Student: The target is a bacterial Phage-Barnase-EndoU-ColicinE5/D-RelE like nuclease 3 domain-containing protein.

Target sequence: MENKWIFETVDYKGTPVVLSRDTWHTKAGNDKEGTHPEIRDYLEDVKTTVEAPDLVSRSTRDERSCIFYKLRIGRGVFAGKHLVVVVKYVKETTGLKGYVSTMYISRNVYSKGVQLWPEKKIQTK

Starting minibinder: SEDERLYKMTENFAIENGGKLDVPKKKKMLRKKGFSEKEIEKLVIAYMFIVRQMRGEDDPEVAEELDNQ

Predicted starting complex, target first:
């Protein structure tokens, strides 16, 4: 039996984040409707998106989840498209830990929740 | 570019098929056009991507909901 984790890394704030073998297999591993087989060639990009995202917003569906974007990283037929990584954060006895819950290529950026990264500057006129 | 042409071709097929996923029909069309099995595998992945985008399933809220079913 190989390692339970496809990768273990830290996010842009230094919080541990993991991607489980089960999650990777479920999301990238088959051609069924509802899966994201386009992500198969982007595993390293998923890791990099967690480590150094272009944009992070809070999920409006789940307060524990953050949506990470890396912009315009698609290749070939996906040129100009973005990478989306959803990370769910859970308080554990060892501290806060992120779990990648889904990942896929997207043509759009749906930043609906609070933008966490880059930090926004508040301006008044 | 050739990638832009293939993307557009795939998008047009998805539109003509009513925005519905039909992988066997897509494969049959690609074989008729002379694509190799390796090319077909990649173009089917692009086709699935396009159909999902047409359904709005690239919205993280929608994607999260579907993943929890």
């Amino acid at each position: 039996m190989e390692n339970k984790w496809i990768f273990e890394t830290v996010d842009y704030k230094g919080t541990p984040v993991v991607l489980s073998r089960d999650t990777w297999h479920t999301k990238a591993g088959n051609d069924k409707e509802g899966t994201h087989p386009e992500i198969r060639d982007y595993l390293e990009d998923v890791k990099t998106t967690v480590e150094a995202p272009d944009l992070v917003s809070r999920s409006t569906r789940d307060e524990r989840s953050c949506i990470f974007y890396k912009l315009r990283i698609g290749r070939g037929v996906f040129a100009g498209k973005h990478l989306v990584v959803v990370v769910k954060y859970v308080k554990e006895t060892t501290g806060l830990k992120g779990y990648v819950s889904t990942m896929y290529i997207s043509r759009n950026v749906y930043s609906k929740g609070v933008q966490l990264w880059p930090e926004k500057k508040i301006q008044t006129k | 570019s050739e990638d832009e042409r293939l993307y557009k071709m795939t998008e047009n097929f998805a539109i003509e098929n009513g925005g519905k996923l039909d992988v066997p029909k897509k494969k049959k069309m690609l074989r008729k056009k002379g694509f190799s099995e390796k090319e077909i595998e990649k173009l089917v992945i692009a086709y699935m991507f396009i159909v999902r985008q047409m359904r709005g399933e690239d919205d993280p809220e929608v994607a999260e909901e579907l993943d929890n079913q």

Tutor: All structures and binding effects here are computed predictions, not experimental findings.

Student: After D58->N/E61->S in the binder, does binding go down?

Tutor: Binder loop residue D58 hydrogen-bonds to the target's Y104, S106, N108 and Y110, while E61, in helix 4, bonds to target T60 and forms a salt bridge with K112. Yes, predicted binding goes down. N58 holds only Y104, and S61 just rests against target R61. Losing those polar contacts probably costs binding, though the two replacements cannot be judged separately.

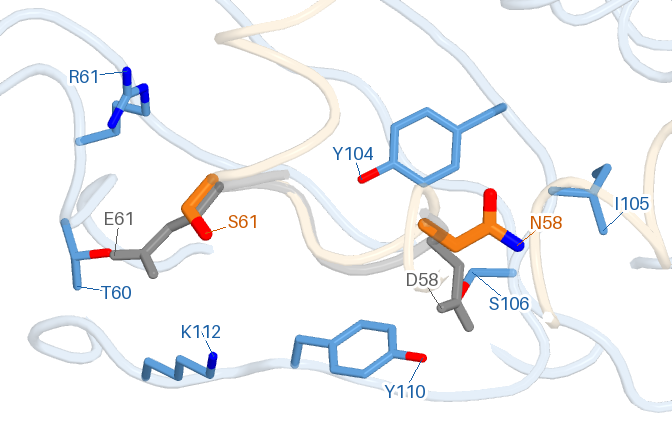
D58->N/E61->S, with old side chains gray, new ones orange and target residues blue, including T60, Y104, Y110 and K112. Dashes in these pictures mark polar contacts in a single prediction; the description keeps to bonds found in a majority of the models.

Student: Which direction does binding move with N68->Y?

Tutor: N68, in helix 4, only grazes target R61. Predicted binding stays about flat, so the starting design stands. Tyrosine finds no lasting partner, suggesting that its ring adds little here.

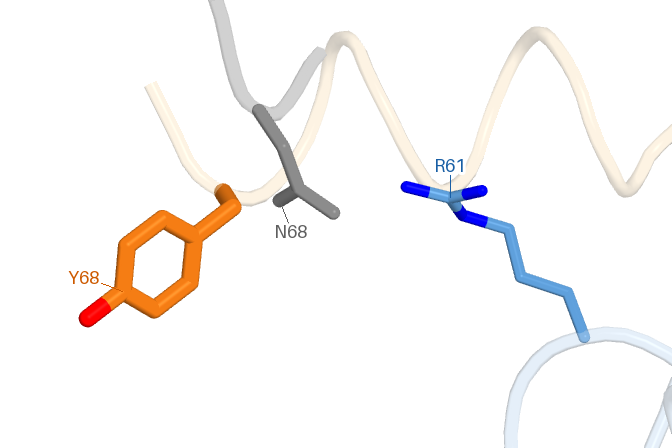
N68->Y beside target R61.

Student: Any binding benefit from D3->T?

Tutor: D3, in helix 1, lies against target G76 and V77. None; the replacement is a predicted liability. Threonine keeps only V77, and contacts elsewhere rearrange. A poorer fit against this target loop may contribute.

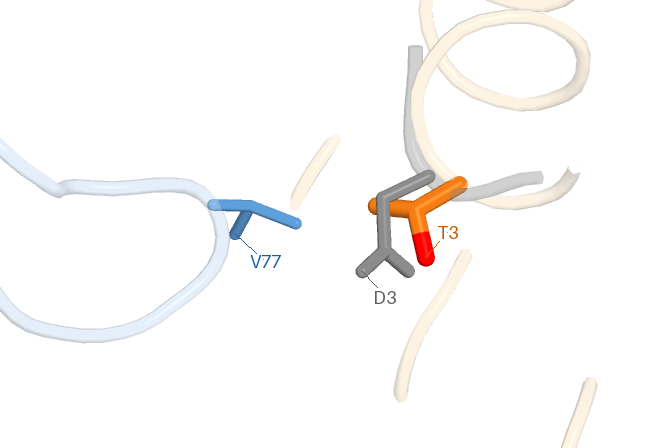
D3->T near target V77, with the old binder laid onto the new pose.

Student: Would D59->N/D67->E hurt how this binder sticks?

Tutor: Loop residue D59 touches target Y110 and pairs with K112; D67, in helix 4, pairs with target K27 and hydrogen-bonds to T102. Yes, it is predicted to hurt. N59 retains only Y110, and the longer E67 has no stable contact. Either lost salt bridge could matter.

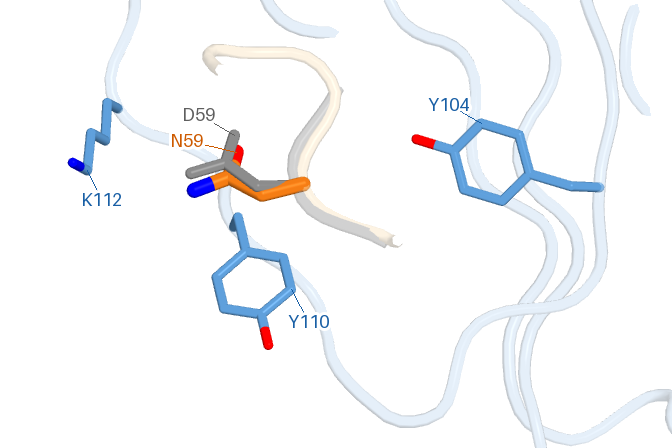
D59->N with target Y104, Y110 and K112.

Student: Identify the impact of F49->K on binding strength.

Tutor: F49, in helix 3, nestles among target E38, F78, K81, I105 and S106. Predicted strength decreases. Lysine gains a salt bridge to E38 and a hydrogen bond to the I105 backbone but loses K81 and S106. Those polar gains apparently cannot replace a broad aromatic surface.

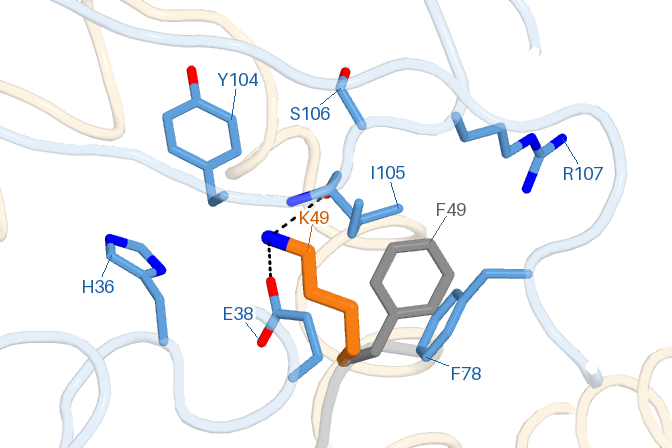
F49->K amid target E38, F78, I105 and S106.

Student: With D59->N alone, does binding drop?

Tutor: The best design so far is still the start, where D59 meets target Y110 and K112. Yes, modelled binding drops. Asparagine stays against Y110 but loses the K112 salt bridge. Since it is nearly aspartate's size, the missing charge is the likely cause.

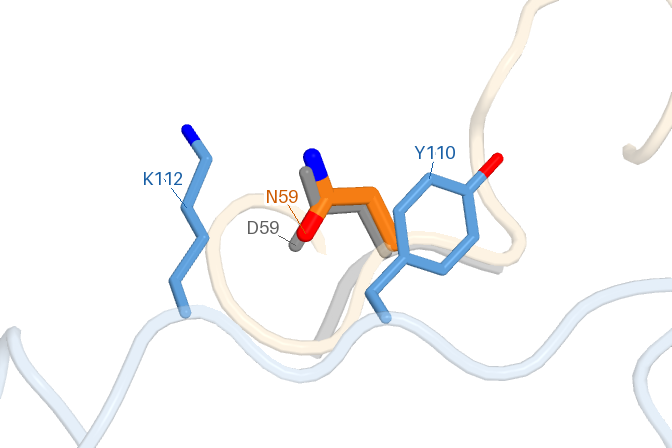
D59->N beside target Y110 and K112.

Student: Which way does binding move with R52->F/E65->G?

Tutor: R52, in helix 3, hydrogen-bonds to target H36 and the T35 backbone and pairs with E38; E65, in helix 4, leans on target R61. The prediction is downward. F52 merely brushes T35, and G65 hardly reaches R61. Phenylalanine cannot supply arginine's hydrogen bonds, and glycine may loosen the helix, so either could be responsible.

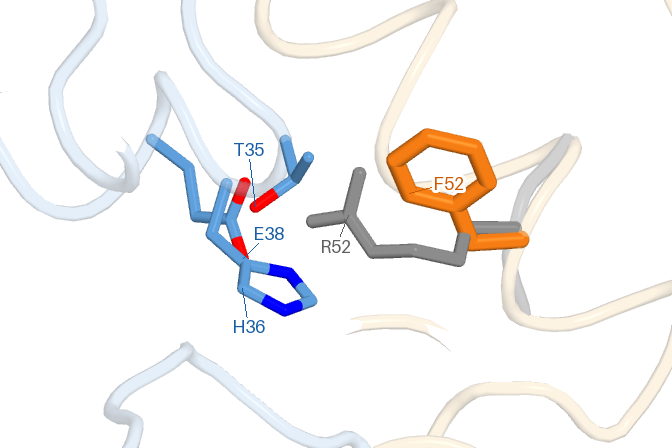
R52->F with target T35, H36 and E38.

Student: Is there any benefit from R52->Q?

Tutor: This again replaces the arginine holding target T35, H36 and E38. Neither benefit nor harm is predicted, and it is not kept. Glutamine preserves just the T35 backbone bond, suggesting that a neutral hydrogen-bond donor suffices here.

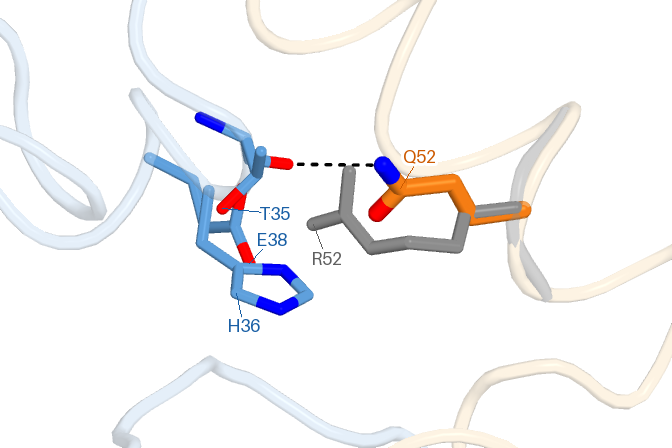
R52->Q with target T35, H36 and E38.

Student: Would R55->Y weaken the binder's hold?

Tutor: R55, in helix 3, forms a salt bridge with target E33. Yes, a weaker hold is expected. Tyrosine makes no lasting contact, and binder L21 and M48 lose target E33 and D31, respectively. However, R52->Q loses that bridge and both contacts without predicted harm, so they do not fully explain this result.

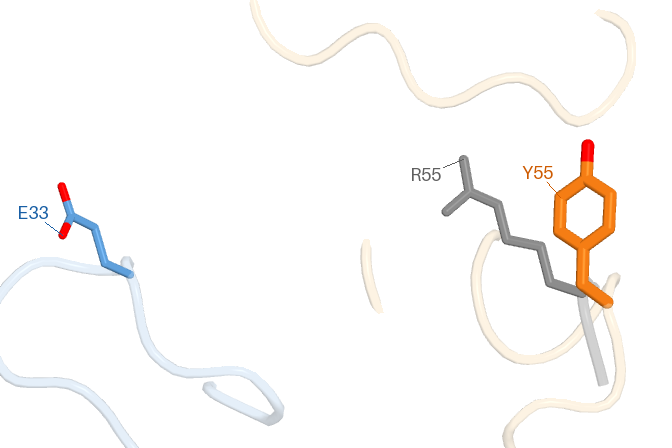
R55->Y near target E33.

Student: What is the impact of E65->A on binding strength?

Tutor: E65 rests against target R61. Computed strength is essentially unaffected, so the start remains the best design so far. Alanine still touches R61, which suggests that the charge is dispensable.

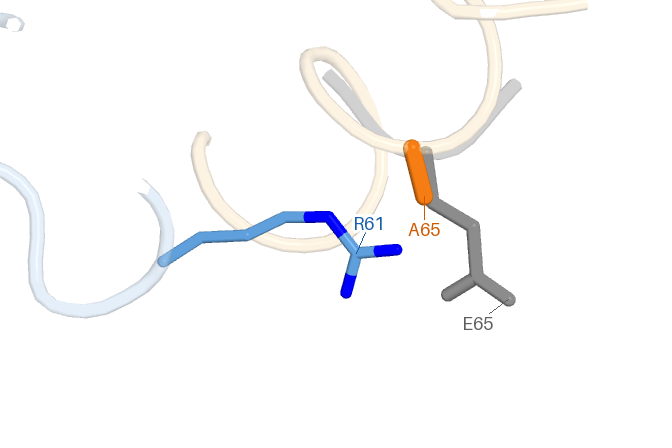
E65->A beside target R61.

Student: After Y7->M, does binding go down?

Tutor: Y7, in helix 1, lies against target K81. No, predicted binding stays about level, and tyrosine is retained. Methionine meets target V77 instead, perhaps trading one modest contact for another.

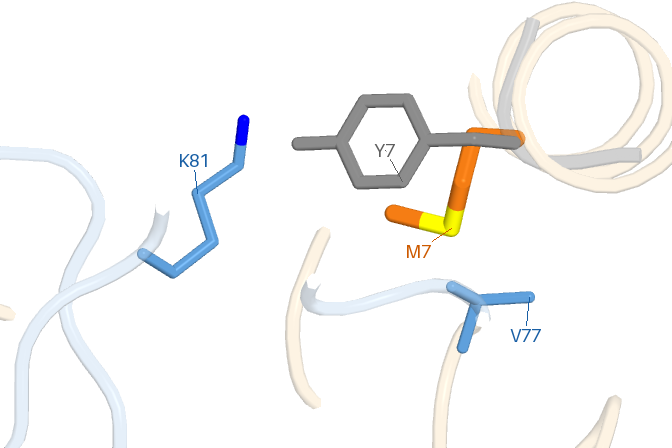
Y7->M with target V77 and K81.

Student: Where does binding go with F49->W/A63->V?

Tutor: F49 sits among target E38, F78, K81, I105 and S106, and A63, in helix 4, touches target Y104. Predicted binding goes upward, making this candidate the best design so far. Tryptophan keeps those neighbours, reaches target R107 and hydrogen-bonds to the I105 backbone, while valine stays on Y104. The indole plausibly combines aromatic packing with a donor, where lysine offers a donor without a ring, but valine's extra bulk may also contribute.

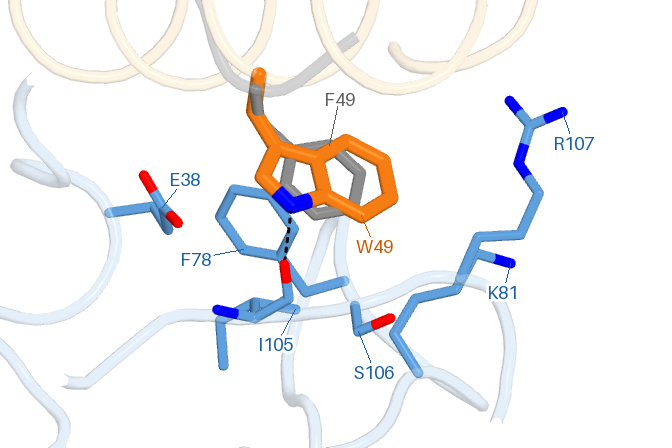
F49->W amid target E38, F78, K81, I105 and R107.

Student: With W49 and V63 carried forward, any benefit from Y7->W/D59->V?

Tutor: Y7 now only skims target V77 and K81, while D59 still engages target Y110 and K112. None; this is a large predicted liability. W7 settles against V77 and V59 keeps Y110, but the K112 bridge disappears, and neighbouring binder D58 loses hydrogen bonds to target S106 and N108. Disruption of that loop is a plausible cause, although W7 may share the blame.

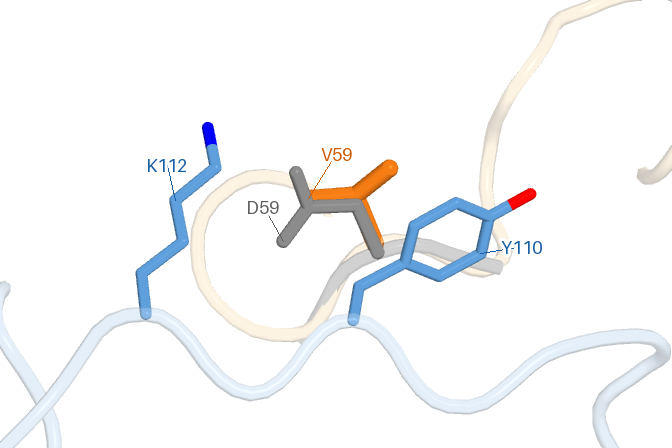
D59->V beside target Y110 and K112.

Student: Would E41->Q/E64->H hurt binding?

Tutor: E41, in helix 3, scarcely meets target R40; E64, in helix 4, hydrogen-bonds to target S59 and touches R61. No, little effect is predicted, and the pair is not kept. Q41 has no steady partner, and H64 retains R61 without the S59 bond, so that bond seems nonessential.

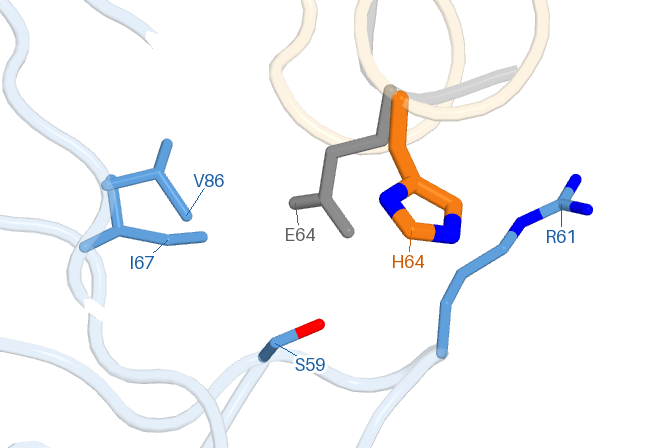
E64->H with target S59, R61, I67 and V86.

Student: Identify the impact of A46->L on binding strength.

Tutor: A46, in helix 3, hardly reaches target V77 and F78. Predicted strength increases, and leucine joins the best design so far. It packs against both residues, probably covering a hydrophobic patch that alanine is too small to fill.

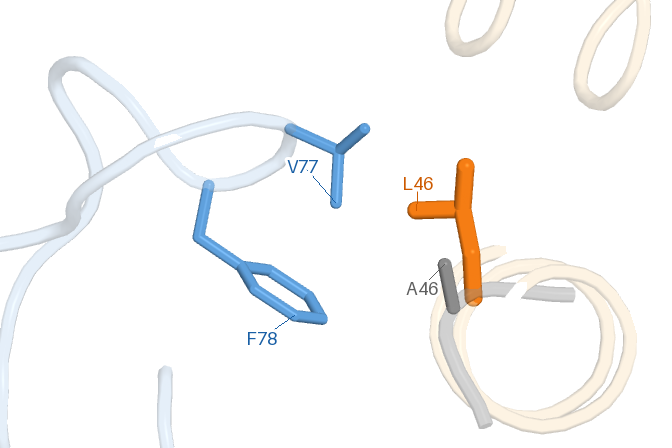
A46->L beside target V77 and F78.

Student: On that design, does binding fall after D59->E?

Tutor: D59 still lies on target Y110 and pairs with K112. Yes, modelled binding falls. Glutamate loses the bridge and only brushes target Y104 and Y110. The binder shifts, bringing its D58 near the like-charged target E38. Charge alone seems insufficient; aspartate's shorter reach probably matters too.

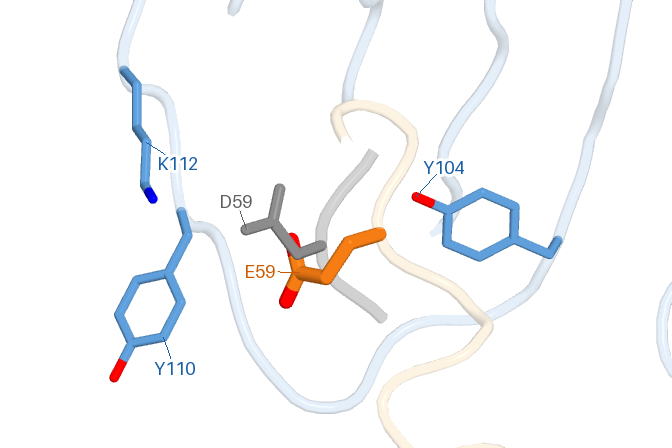
D59->E with target Y104, Y110 and K112.

Student: Which direction does binding move with Q53->R?

Tutor: Q53, in helix 3, touches and hydrogen-bonds to target R107. The prediction is upward, and the replacement is kept. Arginine stays against R107 but bonds to the target's I105 backbone instead. Binder D58 gains contacts with R107, while binder R52 loses its bridge to target E38. The longer donor may improve the surrounding hydrogen-bond network.

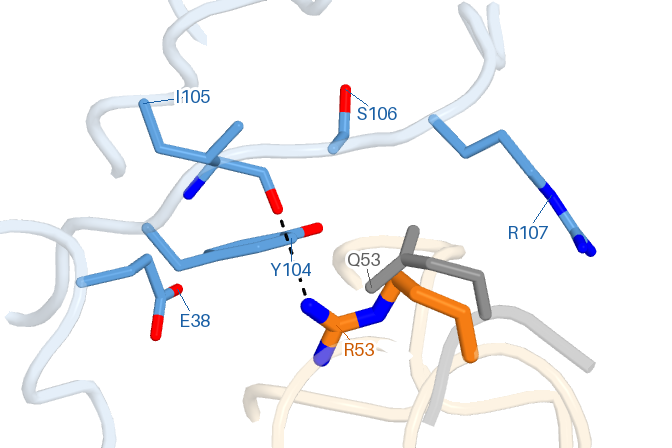
Q53->R near target E38, I105 and R107.

Student: Which design is best overall?

Tutor: The one carrying A46->L/F49->W/Q53->R/A63->V. It is predicted to bind far better than the start, with a confidently modelled interface.

Final sequence: SEDERLYKMTENFAIENGGKLDVPKKKKMLRKKGFSEKEIEKLVILYMWIVRRMRGEDDPEVVEELDNQ

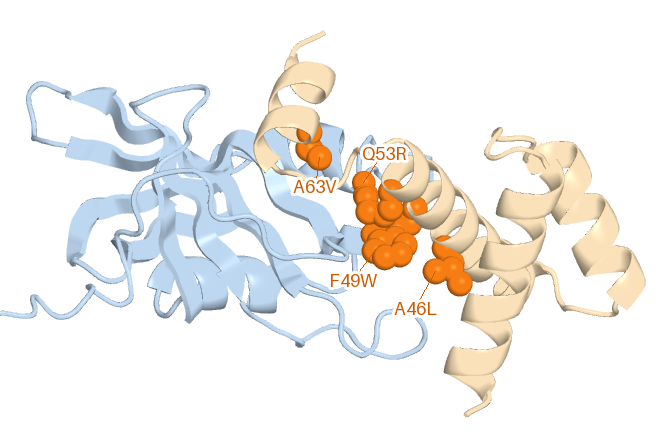
The final complex, with the target pale blue, the binder pale orange and side chains that differ from the start as orange spheres.

Student: What does this target want from a binder?

Tutor: The predictions favor large hydrophobic side chains on helix 3: leucine at 46 against target V77 and F78, and an aromatic at 49 against target F78 and I105. Tryptophan there does well together with valine at 63, which rests on target Y104. They also favor hydrogen-bond donors facing the target backbone: arginine at 53 for I105, and arginine or glutamine at 52 for T35.

In the binder's loop, they favor keeping D58, bonded to target N108 and Y110, and D59, paired with target K112. Binder D3 and R55 are worth retaining, as are E61 and D67, although the evidence for those two comes only from paired replacements. Binder positions 7, 41, 64, 65 and 68 tolerate some change. The predictions argue against neutralizing or lengthening D59, putting lysine at 49, or combining phenylalanine at 52 with glycine at 65.